# Replacements in an antibody against an HTH MarR-type protein

A phenylalanine on a loop just beyond a β-strand was the landmark of this site on an HTH marR-type domain-containing protein. The binder was an antibody Fv, numbered sequentially along each chain. All structures and binding changes came from computational modelling, not measurement.

Target sequence: MSASESTLPESDESTASWDDVRDLPPSAKLVAKVLEYNETLTQSQLADETLLPPRTVRYALNRLEEEGAVDSRFSFSDARKRLYTLAIEE

Starting design: VH: QVQLVQSGAEMKKPGSSVKVSCKASGGSFSKYDMDWVRQAPGQGLEWMGGIIISLGQTKYAEKFQGRLTITADRATNTAYMELSSLRFEDTAIYYCARDNFGIRLGYNLAYWGQGTLVTVSS VL: DIVMTQSPLSLPVTPGEPASISCRSNQSLLYNNGKNYLNWYLQRPGQSPQVLIYFASKRFPGVPDRFSGSGSGTDFTLKISRVEAEDVGVYYCMQSLQTTLTFGPGTKVDIK

The two are predicted to dock like this:
């Protein structure tokens, strides 16, 4: 079985680029850049790394998710925590 | 595009261990999970466990807890599963599979390795 | 864990005719974003599984239009509008709402 098909999802849920982040608030850009350097972080770790209030980080993540610029999954150690990863093509 | 290539078939005796490798190419190795699914002869698909590669965080189905270890090597883009204390009923094809898109796109297992037959016999 | 069931477990078909496979979960698969985390796979003889449908009704890229998914909550259906010879194999539903993934038992589709 080859995986050569299905390299990309449907266009409305396709891979984001940095151009999709360009017009977002500075907080969202900062969160995206921190994820670029730190692979996978929780919301609280993002607050620590960005020095932004937790509420601001949550807002930034929501904006990035709307653009498809971040992905999330539940932590295996605590299913109530979400783990965030940058979903921008490099 | 994502490709997953697994190690070759194994013949094992009861009580021994097996380590199956899954080398990934295409896409980002460490951003997403790698899952392991097995299929006994003539039977259905059974999820065994997975790893969040960036964190080294693992989760195992309860029936495999204590016997299954999943690891990943970022230097070689290779994930491993090791199943110990093998039994006859562990005879199965073992697949690695992964999702590149997380919760946003349904966390579906879009990419599968070719499978590794592990036969446990005396 | 979420338990998945399928019916029928065996489905003999005549080429050109429709086929329908049911999948049920013991808990709702509907997440608070309005999406059902239910996936459908086909495993052709001797091959690895391939994804057909995600979010209960969305076709994965490259999947023919004859495959359609429907349903919500705990009850889901996969339909094949006109079965072709290449559609022979075992169809599995799978829930991805929880971190512990679970598959249905499979429905073997075969030519009569």
């Amino acid at each position: 079985m080859s995986a050569s098909e299905s390299t990309l999802p449907e266009s409305d849920e396709s891979t984001a680029s940095w151009d999709d982040v360009r017009d977002l608030p500075p907080s969202a850009k900062l969160v995206a850049k921190v994820l670029e350097y730190n692979e996978t972080l929780t919301q609280s770790q993002l607050a620590d790394e960005t020095l932004l209030p937790p509420r601001t980080v949550r807002y930034a993540l929501n904006r990035l998710e709307e653009e498809g610029a971040v992905d999330s999954r539940f932590s295996f150690s605590d299913a109530r925590k979400r783990l965030y990863t940058l979903a921008i093509e490099e | 595009q994502v490709q997953l290539v697994q190690s070759g078939a194994e013949m094992k005796k009861p009580g021994s261990s097996v380590k199956v490798s899954c080398k990934a190419s295409g896409g980002s190795f460490s951003k997403y999970d790698m899952d392991w699914v097995r299929q006994a002869p003539g039977q259905g698909l059974e999820w065994m466990g997975g790893i969040i590669i960036s964190l080294g965080q693992t989760k195992y189905a309860e029936k495999f807890q204590g016997r299954l270890t999943i690891t990943a090597d970022r230097a070689t883009n290779t994930a491993y599963m090791e199943l110990s204390s093998l039994r006859f009923e562990d005879t199965a094809i073992y697949y690695c599979a992964r999702d590149n898109f997380g919760i946003r796109l349904g966390y579906n297992l879009a990419y599968w390795g070719q499978g590794t037959l592990v036969t446990v016999s005396s | 864990d979420i338990v998945m069931t399928q019916s029928p477990l065996s489905l003999p078909v005549t080429p050109g005719e429709p086929a329908s496979i049911s999948c049920r979960s013991n808990q709702s698969l509907l997440y608070n974003n309005g999406k059902n985390y239910l996936n459908w796979y086909l495993q052709r003889p001797g091959q690895s599984p391939q994804v057909l449908i995600y979010f209960a009704s969305k076709r994965f890229p490259g999947v023919p239009d004859r495959f359609s998914g429907s349903g919500s909550g705990t009850d889901f259906t996969l339909k094949i509008s006109r079965v072709e010879a290449e559609d022979v194999g075992v169809y599995y539903c799978m829930q991805s709402l929880q971190t512990t993934l679970t598959f249905g038992p499979g429905t073997k589709v075969d030519i009569k």

That phenylalanine, target F76, lay against heavy-chain I52, Q57 and K59 and light-chain T99. On the adjoining strand, target R73 formed a salt bridge with heavy-chain D33. Each trial was compared with the working design, the best one up to that point.

## 1. Light-chain Y31N

Light-chain Y31, in CDR-L1, rested against target F74. Y31N appeared strongly detrimental to predicted binding. The model could not place the variant reliably. A small, polar asparagine probably could not supply the broad aromatic surface that tyrosine had offered the phenylalanine.

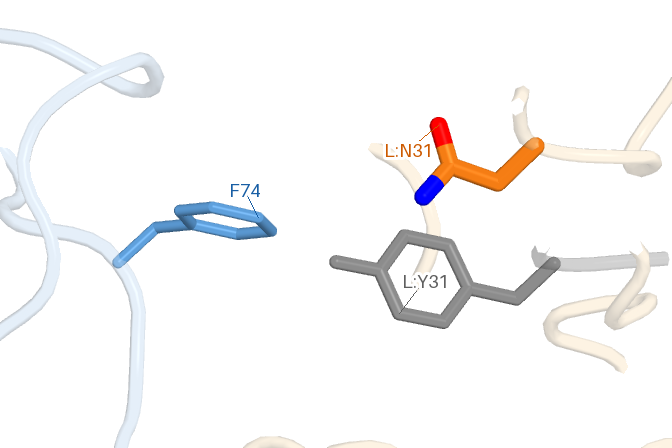
Light-chain Y31N near target F74, with the old side chain gray, the new one orange and target residues blue. These views use one predicted model apiece and draw its polar contacts as dashes; a bond that most other predictions lack is treated as absent in the text.

## 2. Heavy-chain K31R and light-chain L97W

Heavy-chain K31, in CDR-H1, lay against target T85 and hydrogen-bonded to target R73 and the L86 backbone. Light-chain L97, in CDR-L3, grazed target F74. Given K31R and L97W, the model expected diminished binding. No dependable pose emerged. Both replacements added bulk, so crowding was plausible, but neither could be singled out.

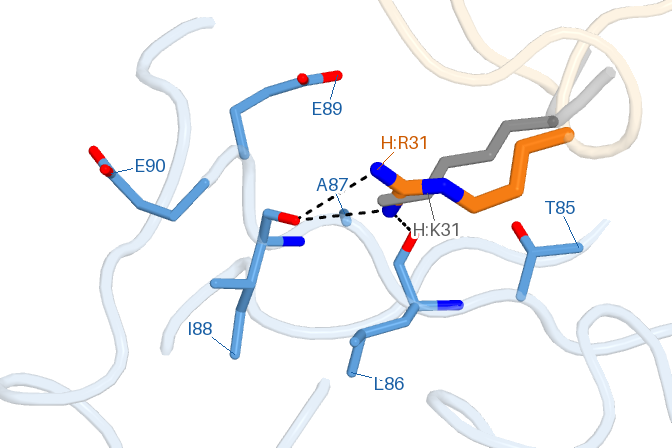
Heavy-chain K31R beside target residues T85 through E90.

## 3. Heavy-chain I51K and K59E

In CDR-H2, heavy-chain I51 only brushed target F76, while K59 lay against it. For the I51K/K59E variant, we expected much weaker binding than the working design's. Its pose was unresolved. Putting a charge at a hydrophobic position may have disturbed the loop, or the shorter, acidic glutamate may have suited the target ring poorly.

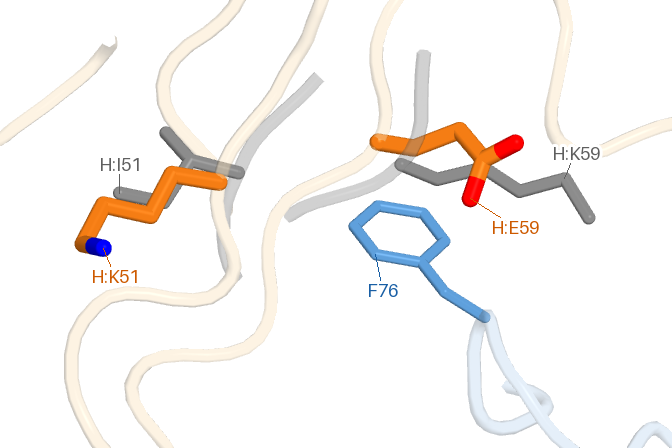
Heavy-chain I51K and K59E near target F76.

## 4. Heavy-chain L55V

Heavy-chain L55, in CDR-H2, contacted target T40 and L83. For L55V, predicted binding was higher, and this variant became the working design. Valine kept the T40 contact and gave up L83, while heavy-chain S30 gained a hydrogen bond to target E39. The shorter side chain may have let the neighbouring loops settle more comfortably against the target.

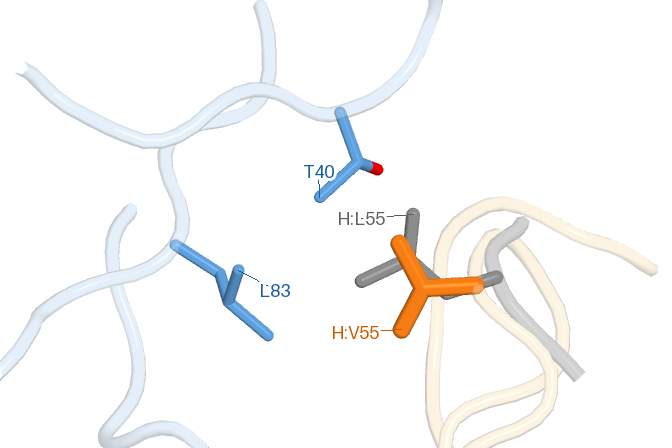
Heavy-chain L55V with target T40 and L83.

## 5. Heavy-chain I51V and light-chain F60L

Heavy-chain I51 skimmed target F76, and light-chain F60, in CDR-L2, had no persistent target contact. The I51V/F60L variant was predicted to keep roughly the working design's affinity and was not adopted. Valine still skimmed F76, and leucine just reached target L8. In a shifted pose, heavy-chain Q57 gained a hydrogen bond to target S77 while heavy-chain Y107 left target F74, changes that may have offset each other.

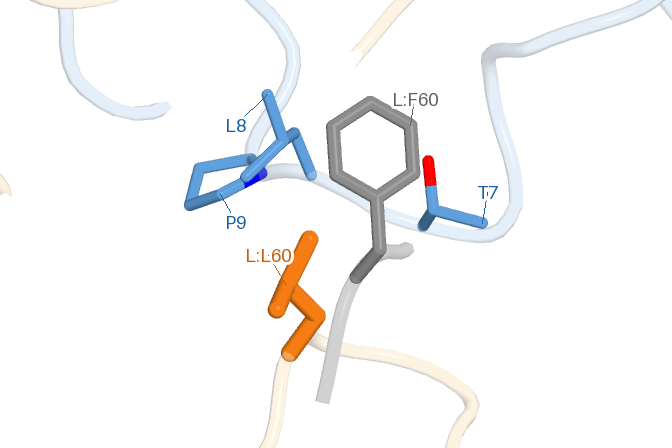
Light-chain F60L near target T7, L8 and P9.

## 6. Heavy-chain F101H and light-chain Y54S

Heavy-chain F101, in CDR-H3, made no lasting target contact, and light-chain framework residue Y54 grazed target D12. Together, F101H and Y54S appeared highly detrimental to modelled binding. Histidine met target D71, serine held no contact, and the pose moved. Heavy-chain I103 lost its backbone hydrogen bond to target S72 and its packing against S72 and R73. New hydrogen bonds from heavy-chain Q57 and Y107 apparently did not compensate, though either replacement could have been responsible.

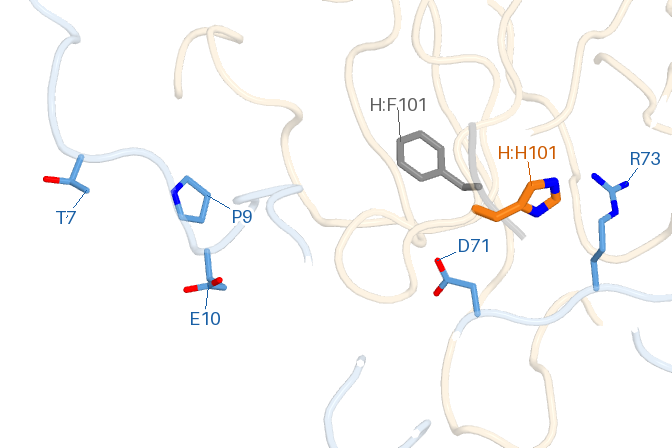
Heavy-chain F101H with target T7, P9, E10, D71 and R73.

## 7. Heavy-chain K59R

Heavy-chain K59 lay against target F76. Given K59R, the model expected reduced binding. Arginine still met F76, but heavy-chain R104 lost contact with target G68, and heavy-chain Y107 with target F74. Keeping the positive charge was not enough; the broader guanidinium group may have altered how the antibody sat.

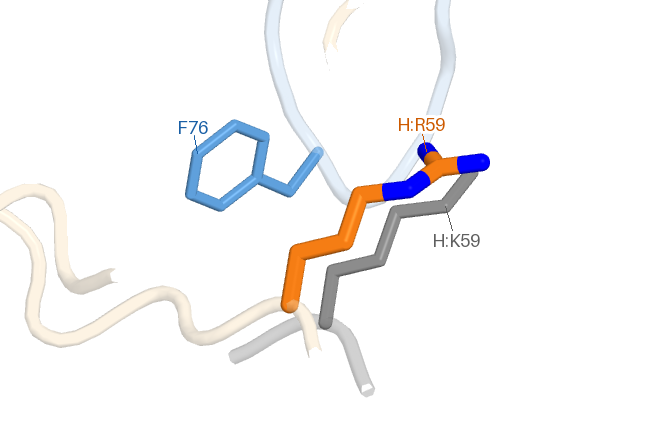
Heavy-chain K59R beside target F76.

## 8. Light-chain T99K

Light-chain T99, in CDR-L3, also bordered target F76. For T99K, we expected binding on par with the working design's, so threonine stayed. The pose shifted, yet lysine maintained the contact. Its methylene groups could presumably stand in for threonine's small nonpolar surface.

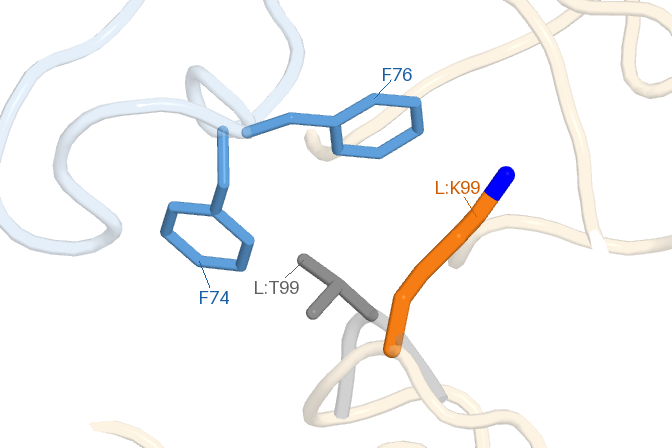
Light-chain T99K near target F74 and F76.

## 9. Heavy-chain Y107T

In the working design, heavy-chain Y107 of CDR-H3 lay against target R73 and F74 and hydrogen-bonded to the F74 backbone. For Y107T, computed binding was lower. Threonine held no target contact, and in the altered pose heavy-chain F101 took over from I103 against target S72 and R73. Losing the large ring may have left the loop poorly supported.

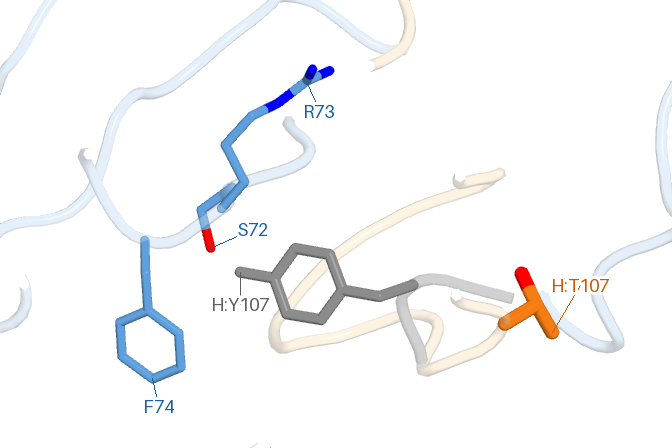
Heavy-chain Y107T with target S72, R73 and F74.

## 10. Heavy-chain D33E and light-chain Y54W

Heavy-chain D33, in CDR-H1, packed against target R73 and formed a salt bridge with it; light-chain Y54 brushed target D12. The D33E/Y54W variant was predicted to lose affinity. Glutamate kept the bridge but packed against target F76 instead, and tryptophan grazed target S11. The pose moved, and heavy-chain R104 left target G68. Either larger side chain might have displaced the interface.

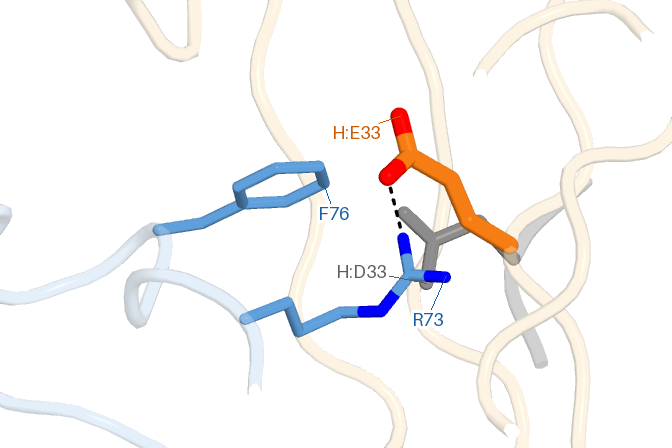
Heavy-chain D33E near target R73 and F76.

## 11. Heavy-chain Y107W

Heavy-chain Y107 still engaged target R73 and F74. Y107W appeared inconsequential for predicted binding and was not kept. The interface nevertheless rearranged: tryptophan met target S11, heavy-chain F101 settled on target S72, R73 and T85, and heavy-chain I103 left target R73, F74 and R82. Taken with Y107T, this suggested that aromatic bulk mattered more here than tyrosine's particular contacts.

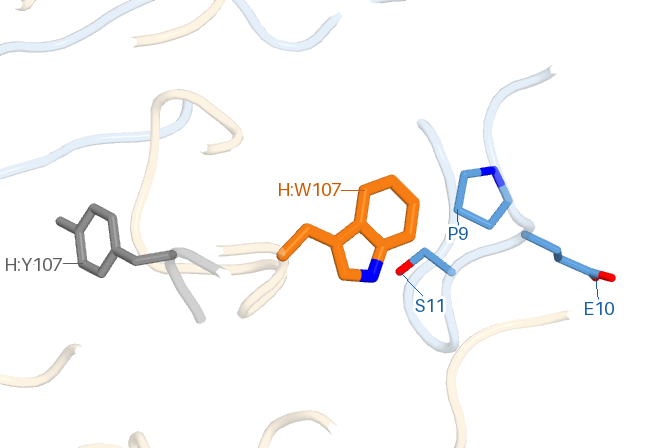
Heavy-chain Y107W near target P9, E10 and S11, with the old binder laid onto the new pose.

## 12. Light-chain F60D

Light-chain F60 had no stable partner on the target. Given F60D, the model expected essentially unaltered binding, and the working design stood. Aspartate found no partner either. With the F60L trial, this implied a peripheral position that tolerated very different chemistry.

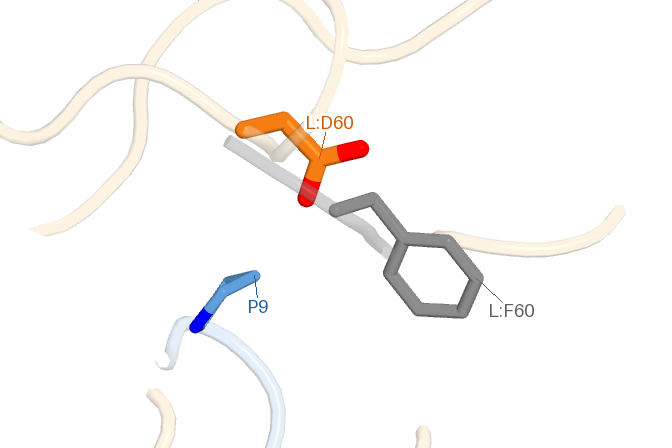
Light-chain F60D near target P9.

## 13. Heavy-chain D99V and light-chain P61I

Neither heavy-chain D99, in CDR-H3, nor light-chain P61, in CDR-L2, consistently touched the target in the working design. For the D99V/P61I variant, we expected much stronger binding, and it became the working design.

Neither new residue held a target contact, but the pose changed. Heavy-chain K31 gained a hydrogen bond to the target I88 backbone, heavy-chain Q57 gained one to target S77, and heavy-chain F101 met target S72. Heavy-chain I103 released target S72, and heavy-chain I52 released target R73. Removing a charge at the base of CDR-H3 or a rigid proline from CDR-L2 may have reshaped the loops, but the contacts did not establish the cause.

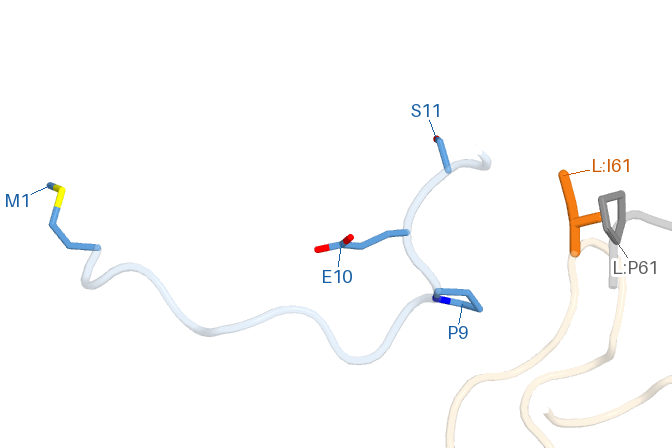
Light-chain P61I near target M1, P9, E10 and S11.

## 14. Heavy-chain V55L and I103L

Heavy-chain V55 touched target T40, and heavy-chain I103 now lay against target E65. For V55L with I103L, predicted binding fell. Leucine 103 kept the E65 contact, and leucine 55 reached both target T40 and L83. However, heavy-chain I52 lost L83, and heavy-chain Q57 lost its hydrogen bonds to target S77. This agreed with trial 4 in suggesting that leucine crowded position 55, although I103L may have contributed.

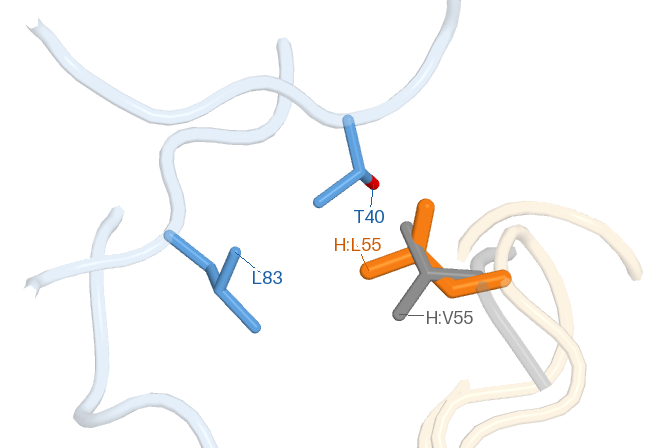
Heavy-chain V55L with target T40 and L83.

## 15. Heavy-chain S54R and R104Y

Heavy-chain S54, in CDR-H2, hydrogen-bonded to target T40. Heavy-chain R104, in CDR-H3, lay against target E13 and hydrogen-bonded to the target E66 backbone. The S54R/R104Y variant was predicted to lose a great deal of affinity. No credible pose was obtained. Arginine may have been too large beside T40, or tyrosine may have lacked the positive charge suited to the acidic patch.

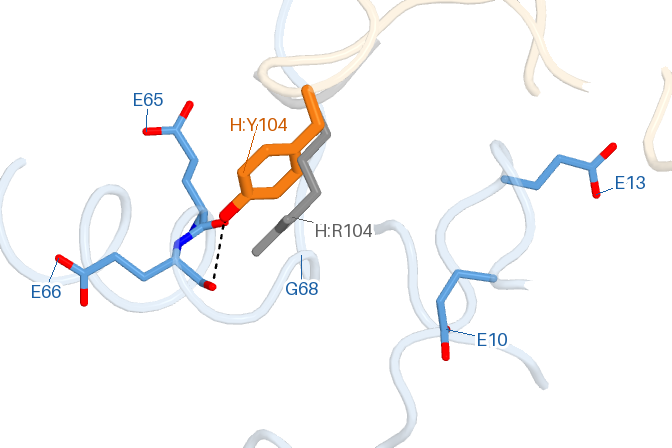
Heavy-chain R104Y with target E10, E13, E65, E66 and G68.

## The final design and what the target favored

The best design came from trial 13 and carried heavy-chain L55V and D99V and light-chain P61I. Its predicted binding far exceeded the start's, with moderate confidence in the modelled interface.

Final design: VH: QVQLVQSGAEMKKPGSSVKVSCKASGGSFSKYDMDWVRQAPGQGLEWMGGIIISVGQTKYAEKFQGRLTITADRATNTAYMELSSLRFEDTAIYYCARVNFGIRLGYNLAYWGQGTLVTVSS VL: DIVMTQSPLSLPVTPGEPASISCRSNQSLLYNNGKNYLNWYLQRPGQSPQVLIYFASKRFIGVPDRFSGSGSGTDFTLKISRVEAEDVGVYYCMQSLQTTLTFGPGTKVDIK

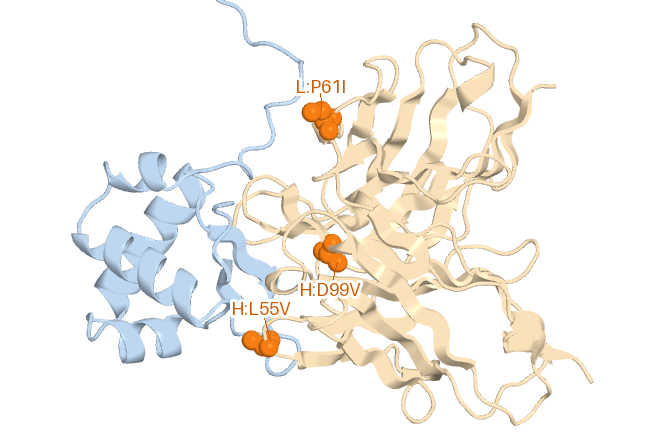
The final complex, with the target pale blue, the binder pale orange and side chains differing from the start as orange spheres.

The predictions favored covering both target phenylalanines: F74 with the aromatic light-chain Y31, and F76 with heavy-chain I52, Q57 and K59 and light-chain T99 or its lysine replacement. Target R73 was met by the short, acidic heavy-chain D33 and the rings of heavy-chain F101 and Y107. Near target T40, the model preferred a compact valine at heavy-chain 55, beside the small hydrogen-bonding S54. Heavy-chain K31 and Q57 supplied hydrogen bonds to the target backbone, while heavy-chain R74 and R104 faced acidic target E39 and E13, respectively.

The clearest things to avoid were small polar residues at light-chain 31 or heavy-chain 107, arginine at heavy-chain 59 and leucine at heavy-chain 55. Paired trials also cautioned, less specifically, against enlarging heavy-chain 31, 33 or 54, or removing the charge at heavy-chain 104. Finally, the predictions favored heavy-chain V99 and light-chain I61 together, although neither held a target contact.